User: The target is a VapC toxin family PIN domain ribonuclease.

Target sequence: MIVLDASALVEAITDLGDRGQQVREVMMGDGDWAMPAHGPTEVANALRGLRLARLTTDAEFHGQLALLQRMELVLFPVSPLLGRVADLAMNAAAYDAAYLALGEVLEARVLTIDRKLATVPGAHADVHVVPVG

Starting nanobody, numbered sequentially: EVQLVESGGGLVQPGGSLRLSCAASGFTLLEYYMYWVRQAPGKGLEWVSYIQPMSDKTKYPDSVKGRFTISRDNAKNTLYLQMNSLRPEDTAVYYCAKEDFIKPSSSLDYRGQGTLVTVSS

Folding the sequences together gives this model.
């Protein structure tokens, strides 16, 4: 089981940062894909932002949402994570802290393209950062 | 039923060209990440190109960049690989593959028998 940070999943879906293939290879080599329950909405909002910035076309945006919809994600409630989110509050935004908290609870590595997630003081999650290619 | 059928392989001299075709049935090719992968004798699978769903955006590893071109004909639901300036190290069985992001899959989920490309004097 691997926890997918929204940044990694957006990159895997869009390939805009030239790391999409590397992220997809890690995802395909692991078991179930886990996210906090807000994860798909966070990804959808990022895809919308890329469309509004004209980095994707309408056809690409709808195709990317259809791809996200087809994924068999294992979603976890956020409420049980809020204690750890609170502990990390001075060092991470709540959205990011939820991924770290989930990684700790599941004893699963967190896949990300955002190096800052790997350097959060007080976090105990095993963070896998896909390097810049 | 999902099927992928590769064709267009053969024997070609170094510096020559070939065009591979992959006829897809049972799904809309445009909606998925579509790959060309190859397996040289005694080697593992290597991706050589892919094209993004709903897009003309394509990627290539350095080993083939500038020589190979992936394309798609949506009306025929067919994927192509144009291979130019072929080298002996391009000798391999070539497969097309669908990546759909439903669940983790093995590299052995590639469909069809593949098509052999031999680059030799």

Advisor: All structures and outcomes here are model predictions, untested by experiment.

User: In the first trial, does the binder lose affinity with E31D and P104S?

Advisor: Yes, predicted affinity falls, so the start remains the incumbent. E31 in CDR1 hydrogen-bonds through its backbone to target R70, and P104 in CDR3 rests on target M28, D30, G31 and W33. The variant has no reliable pose, and neither substitution can be blamed alone.

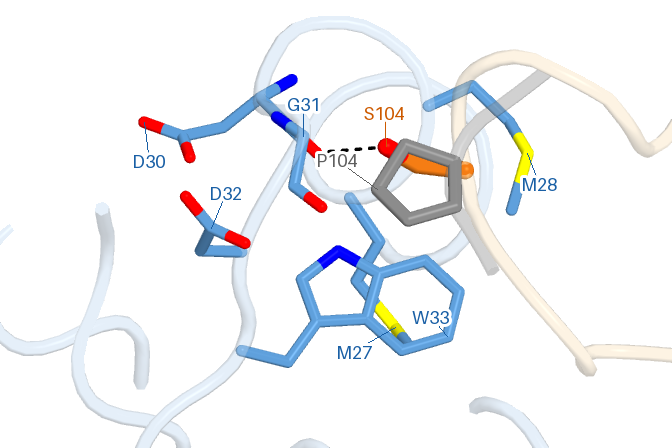
P104S near target M28 and W33, with the old side chain gray, the new one orange and target residues blue. Throughout, dashed lines are the polar contacts of just the one model drawn; the discussion ignores those that don't recur across predictions.

User: Should I expect Y33F with K103R to boost binding?

Advisor: No, expect little change, and the incumbent stays. Without its hydroxyl, CDR1 residue 33 loses a hydrogen bond to the target's I13 backbone, while R103 in CDR3 gains a salt bridge to target E72. Binder Q52 also gains a hydrogen bond to target D15, and binder K59 loses its salt bridge to target D18. Gains and losses may cancel.

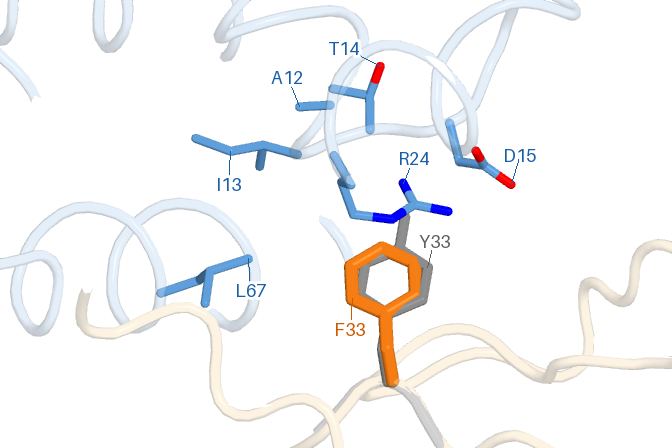
Y33F beside target I13, D15 and R24.

User: Tell me whether K57D, F101Y and P104M together affect binding.

Advisor: They seem to: predicted binding weakens sharply. K57 in CDR2 pairs with target E60, which aspartate would probably repel. F101 in CDR3 lies against target A12, R24, M28 and L67, a largely nonpolar patch that may disfavor a hydroxyl. With P104 also replaced and no dependable pose, the cause is unresolved.

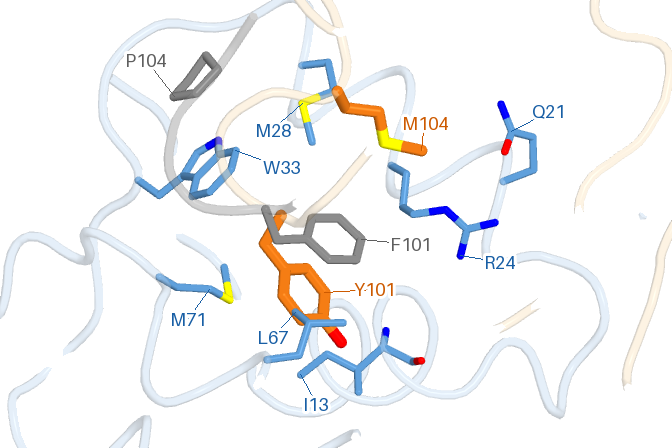
P104M and F101Y overlaid on the incumbent's pose, near target M28, W33 and L67.

User: What would you expect from K103Y alone?

Advisor: Expect much weaker binding. Binder K103 only grazes target M28, W33 and E72, and the variant cannot be placed confidently, so the contacts don't explain the drop.

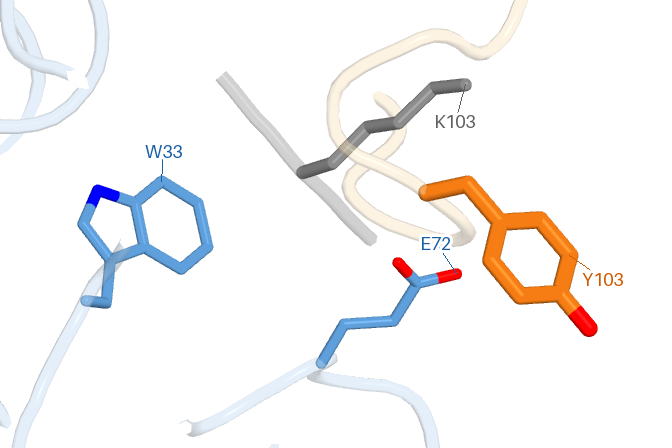
K103Y overlaid on the incumbent's pose, near target W33 and E72.

User: Should I prioritize K103F?

Advisor: No, predicted binding falls steeply, again without a settled pose. Both rings fare badly, whereas arginine is tolerated alongside Y33F, suggesting that this position prefers a flexible, positive side chain near target E72.

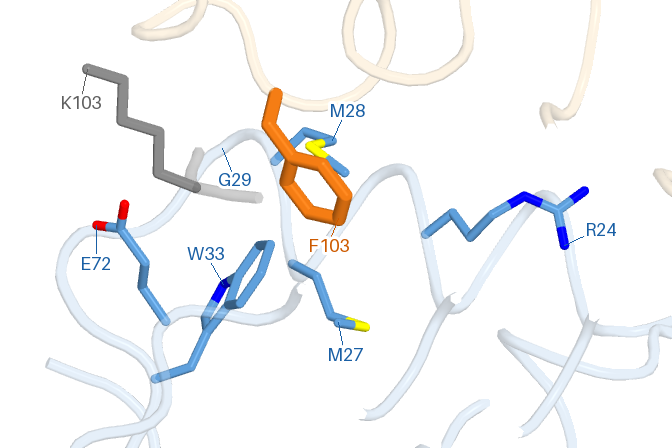
K103F overlaid on the incumbent's pose, near target M28, W33 and E72.

User: Do Y33N and I102L together impair binding?

Advisor: Yes, modelled binding is severely impaired, and the pose is uncertain. Asparagine is probably too short to reproduce Y33's bond to target I13 and its packing on target R24 and L67. I102 in CDR3 pairs backbone to backbone with target E72, which leucine could in principle preserve, but the effects aren't separated.

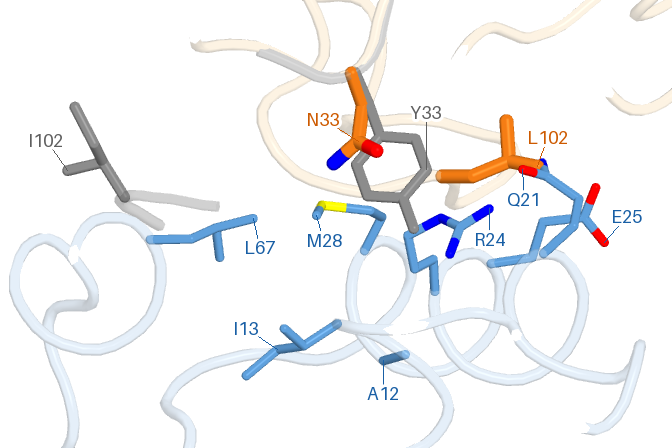
Y33N and I102L overlaid on the incumbent's pose, near target I13, R24 and L67.

User: Does the variant with Y32N and F101V lose affinity?

Advisor: Yes, a large loss is predicted. Y32 in CDR1 leans on target R70, and binder F101 covers the nonpolar patch. Smaller side chains may leave those surfaces exposed, though no trustworthy pose confirms it.

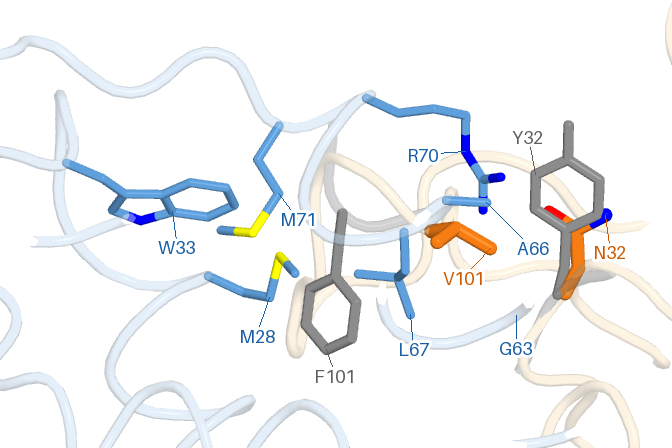
F101V and Y32N overlaid on the incumbent's pose, near target M28, L67 and R70.

User: Should I expect M54F, S105G and S107G together to boost binding?

Advisor: Yes, a boost is predicted, and this becomes the incumbent. F54 in CDR2 sits on target G63, as methionine does. In CDR3, G105 gains backbone hydrogen bonds with target M28 and D30, perhaps through glycine's flexibility, and G107 now brushes M28. Elsewhere, binder Q52 bonds to the target's T14 backbone and binder F101 reaches target I13 and M71, while some CDR1 contacts lapse. No single substitution can take the credit.

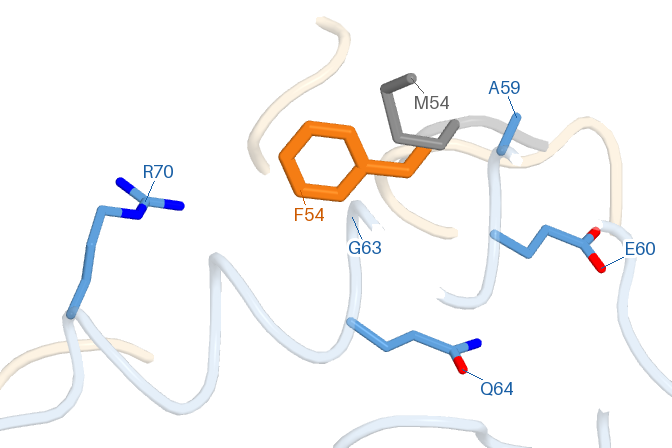
M54F beside target E60, G63 and Q64.

User: Tell me whether Q52D affects binding.

Advisor: It seems to: computed binding weakens greatly, with no clear pose. Q52 in CDR2 hydrogen-bonds to the target's T14 backbone. Aspartate may fall short of it while bringing negative charge near target D15.

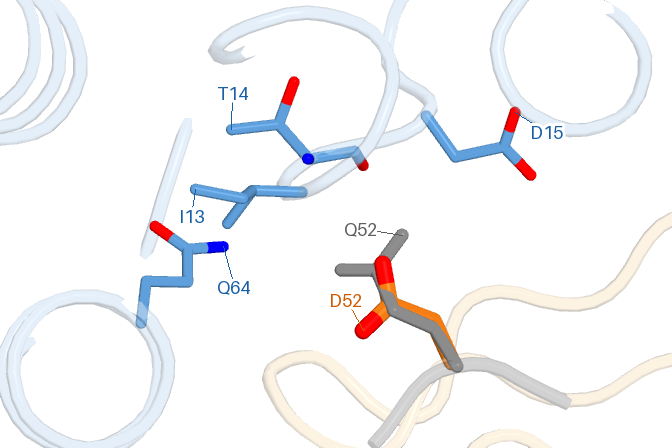
Q52D overlaid on the incumbent's pose, near target T14 and D15.

User: What would you expect from Q52Y with F54D?

Advisor: Expect far weaker binding. Tyrosine may be too bulky to keep the bond to target T14, and aspartate swaps the ring on target G63 for a negative charge near target E60. Either could matter, and the pose is too uncertain to tell.

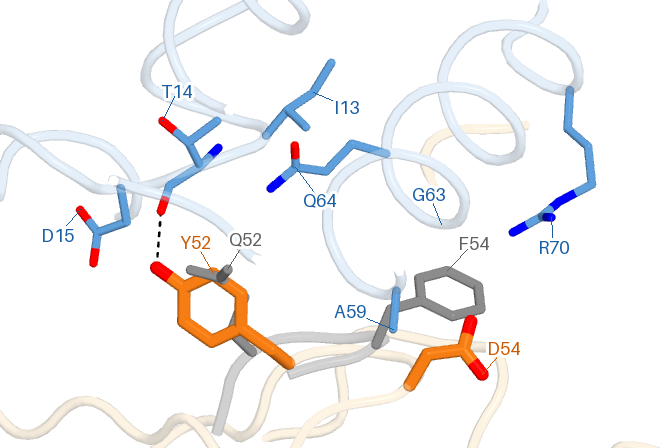
Q52Y and F54D with target T14, D15 and G63.

User: Should I prioritize the combination of P53E, F54S and S55N?

Advisor: No, predicted binding drops heavily, and no convincing pose emerges. CDR2 gives up a rigid proline that skims target L67, the ring on target G63 and a serine hydrogen-bonded to target E60. Loop shape and fit may both suffer.

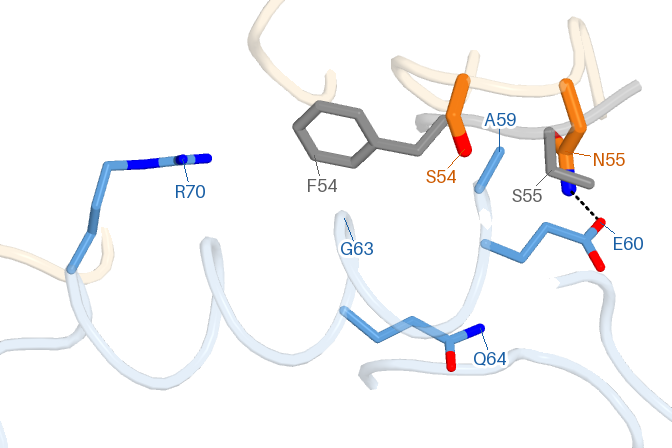
F54S and S55N with target E60 and G63.

User: Does K59A with P104I impair binding?

Advisor: Yes, the predicted damage is large. Alanine cannot keep the salt bridge from CDR2's K59 to target D18, and isoleucine may reshape CDR3 where proline meets target G31, D32 and W33. The variant's own contacts can't be assigned reliably.

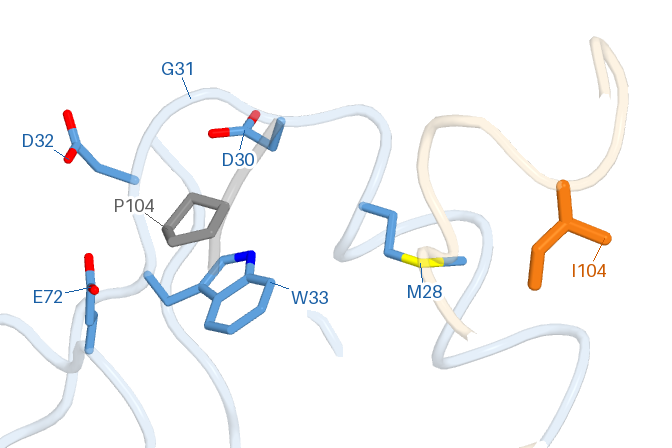
P104I overlaid on the incumbent's pose, near target G31, D32 and W33.

User: Does the Y50H variant lose affinity?

Advisor: Yes, predicted affinity is far lower. Y50 in CDR2 hydrogen-bonds to target D15 and presses against both D15 and Q21. Histidine hydrogen-bonds to both but loses the packing, and binder K59's salt bridge to target D18 disappears. Hydrogen bonds apparently don't replace the larger ring's fit.

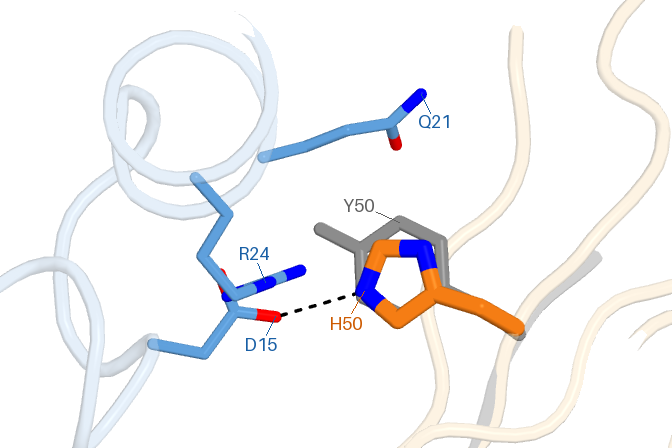
Y50H beside target D15, Q21 and R24.

User: Should I expect F101H with I102E to boost binding?

Advisor: No, expect a steep decline. Binder F101 and I102 together cover hydrophobic target residues including I13, M27, L67 and M71. Burying polar or charged groups there is probably costly, though the variant has no credible pose to inspect.

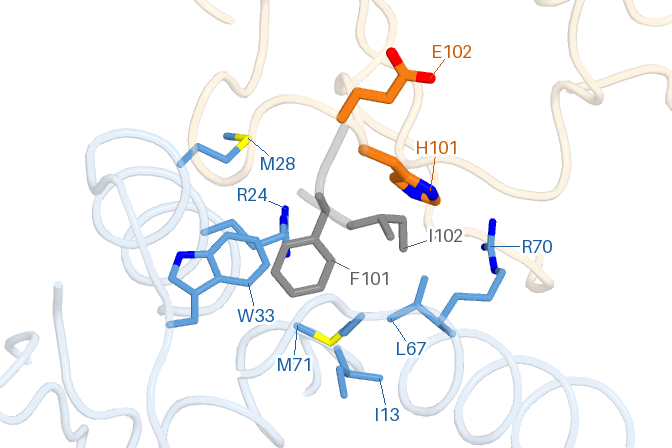
F101H and I102E overlaid on the incumbent's pose, near target I13, L67 and M71.

User: Tell me whether F101L with P104G affects binding.

Advisor: It seems to: predicted binding improves, making this the incumbent. L101 keeps target R24 and L67 but covers less than phenylalanine, and G104 only skims the area around target G31 and W33 where proline rests. These sparser contacts don't explain the gain. Leucine preserves hydrophobic character and glycine may relax the loop, but neither is tried alone.

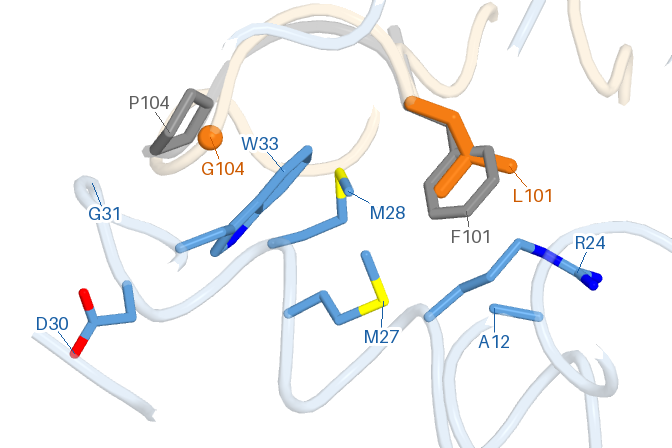
F101L and P104G with target R24, M28, G31 and W33.

User: What would you expect from F54L?

Advisor: Expect much weaker binding. Leucine still touches target G63, but binder K59 trades its salt bridge to target D18 for a bond to the target's G17 backbone, and binder G105 loses its bond to target M28. A flat ring may suit the surface over glycine better than a branched chain.

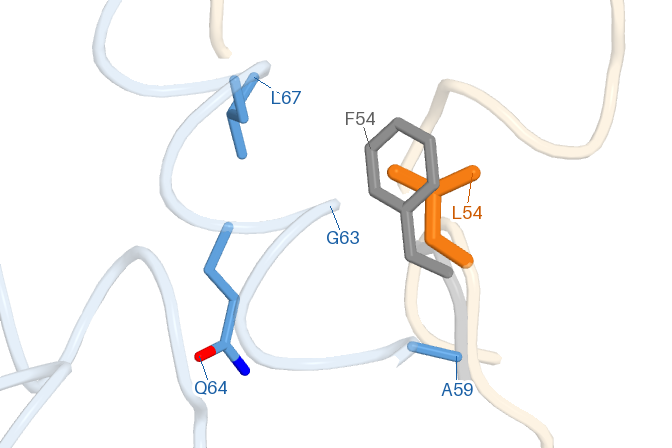
F54L beside target G63, Q64 and L67.

User: Should I prioritize G107M?

Advisor: Yes, predicted binding rises, and the substitution is kept. Glycine brushes target M28, whereas methionine makes no lasting target contact. Binder I102 gains packing on target L67, while binder G105 loses its backbone bonds to target M28 and D30. The benefit may be indirect, through the shape of CDR3.

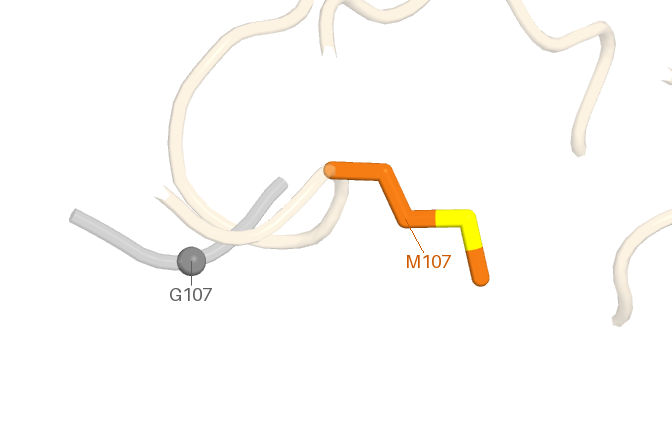
G107M with the previous binder overlaid on the new pose and no target residue close enough to draw.

User: Which design is best overall?

Advisor: The last incumbent, which is predicted to bind far better than the start and has a confidently modelled interface. Relative to the start, it carries M54F, F101L, P104G, S105G and S107M.

Final sequence: EVQLVESGGGLVQPGGSLRLSCAASGFTLLEYYMYWVRQAPGKGLEWVSYIQPFSDKTKYPDSVKGRFTISRDNAKNTLYLQMNSLRPEDTAVYYCAKEDLIKGGSMLDYRGQGTLVTVSS

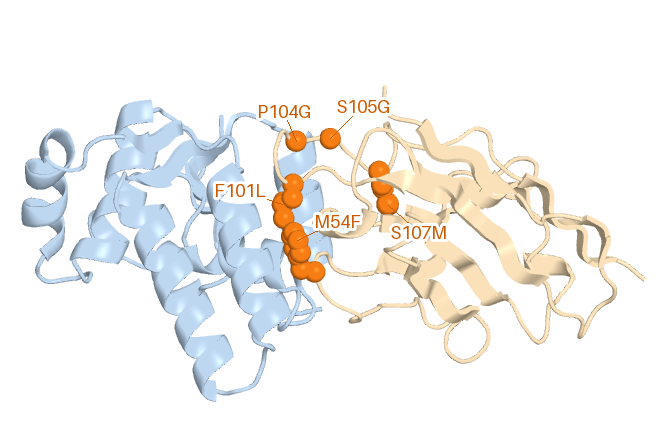
The final complex, with the target pale blue, the binder pale orange and side chains that differ from the start as orange spheres.

User: What does this target want from a binder?

Advisor: The predictions favor hydrophobic CDR3 residues flanked by polar contacts. Binder L101 lies on target I13, R24 and M27, while binder I102 covers target L67 and R70 and pairs with the target's E72 backbone. Binder Y33, Y35 and E99 hold target R24 through hydrogen bonds and a salt bridge, and binder E31 pairs with target R70.

In CDR2, they favor tyrosine at 50 against target D15 and Q21, glutamine at 52 for target T14, an aromatic ring at 54 over target G63, and serine at 55 for target E60. Lysines at 57 and 59 complement the target's acidic E60, D15 and D18. Glycines at binder 104 and 105, each favored only in combination, and methionine at 107 may help through loop shape.

The clearest things to avoid in the binder, from single substitutions, are aromatics at 103, histidine at 50, aspartate at 52 and leucine at 54. Combined substitutions also argue, less firmly, against polar residues at 101 and 102 and against removing the CDR2 lysines.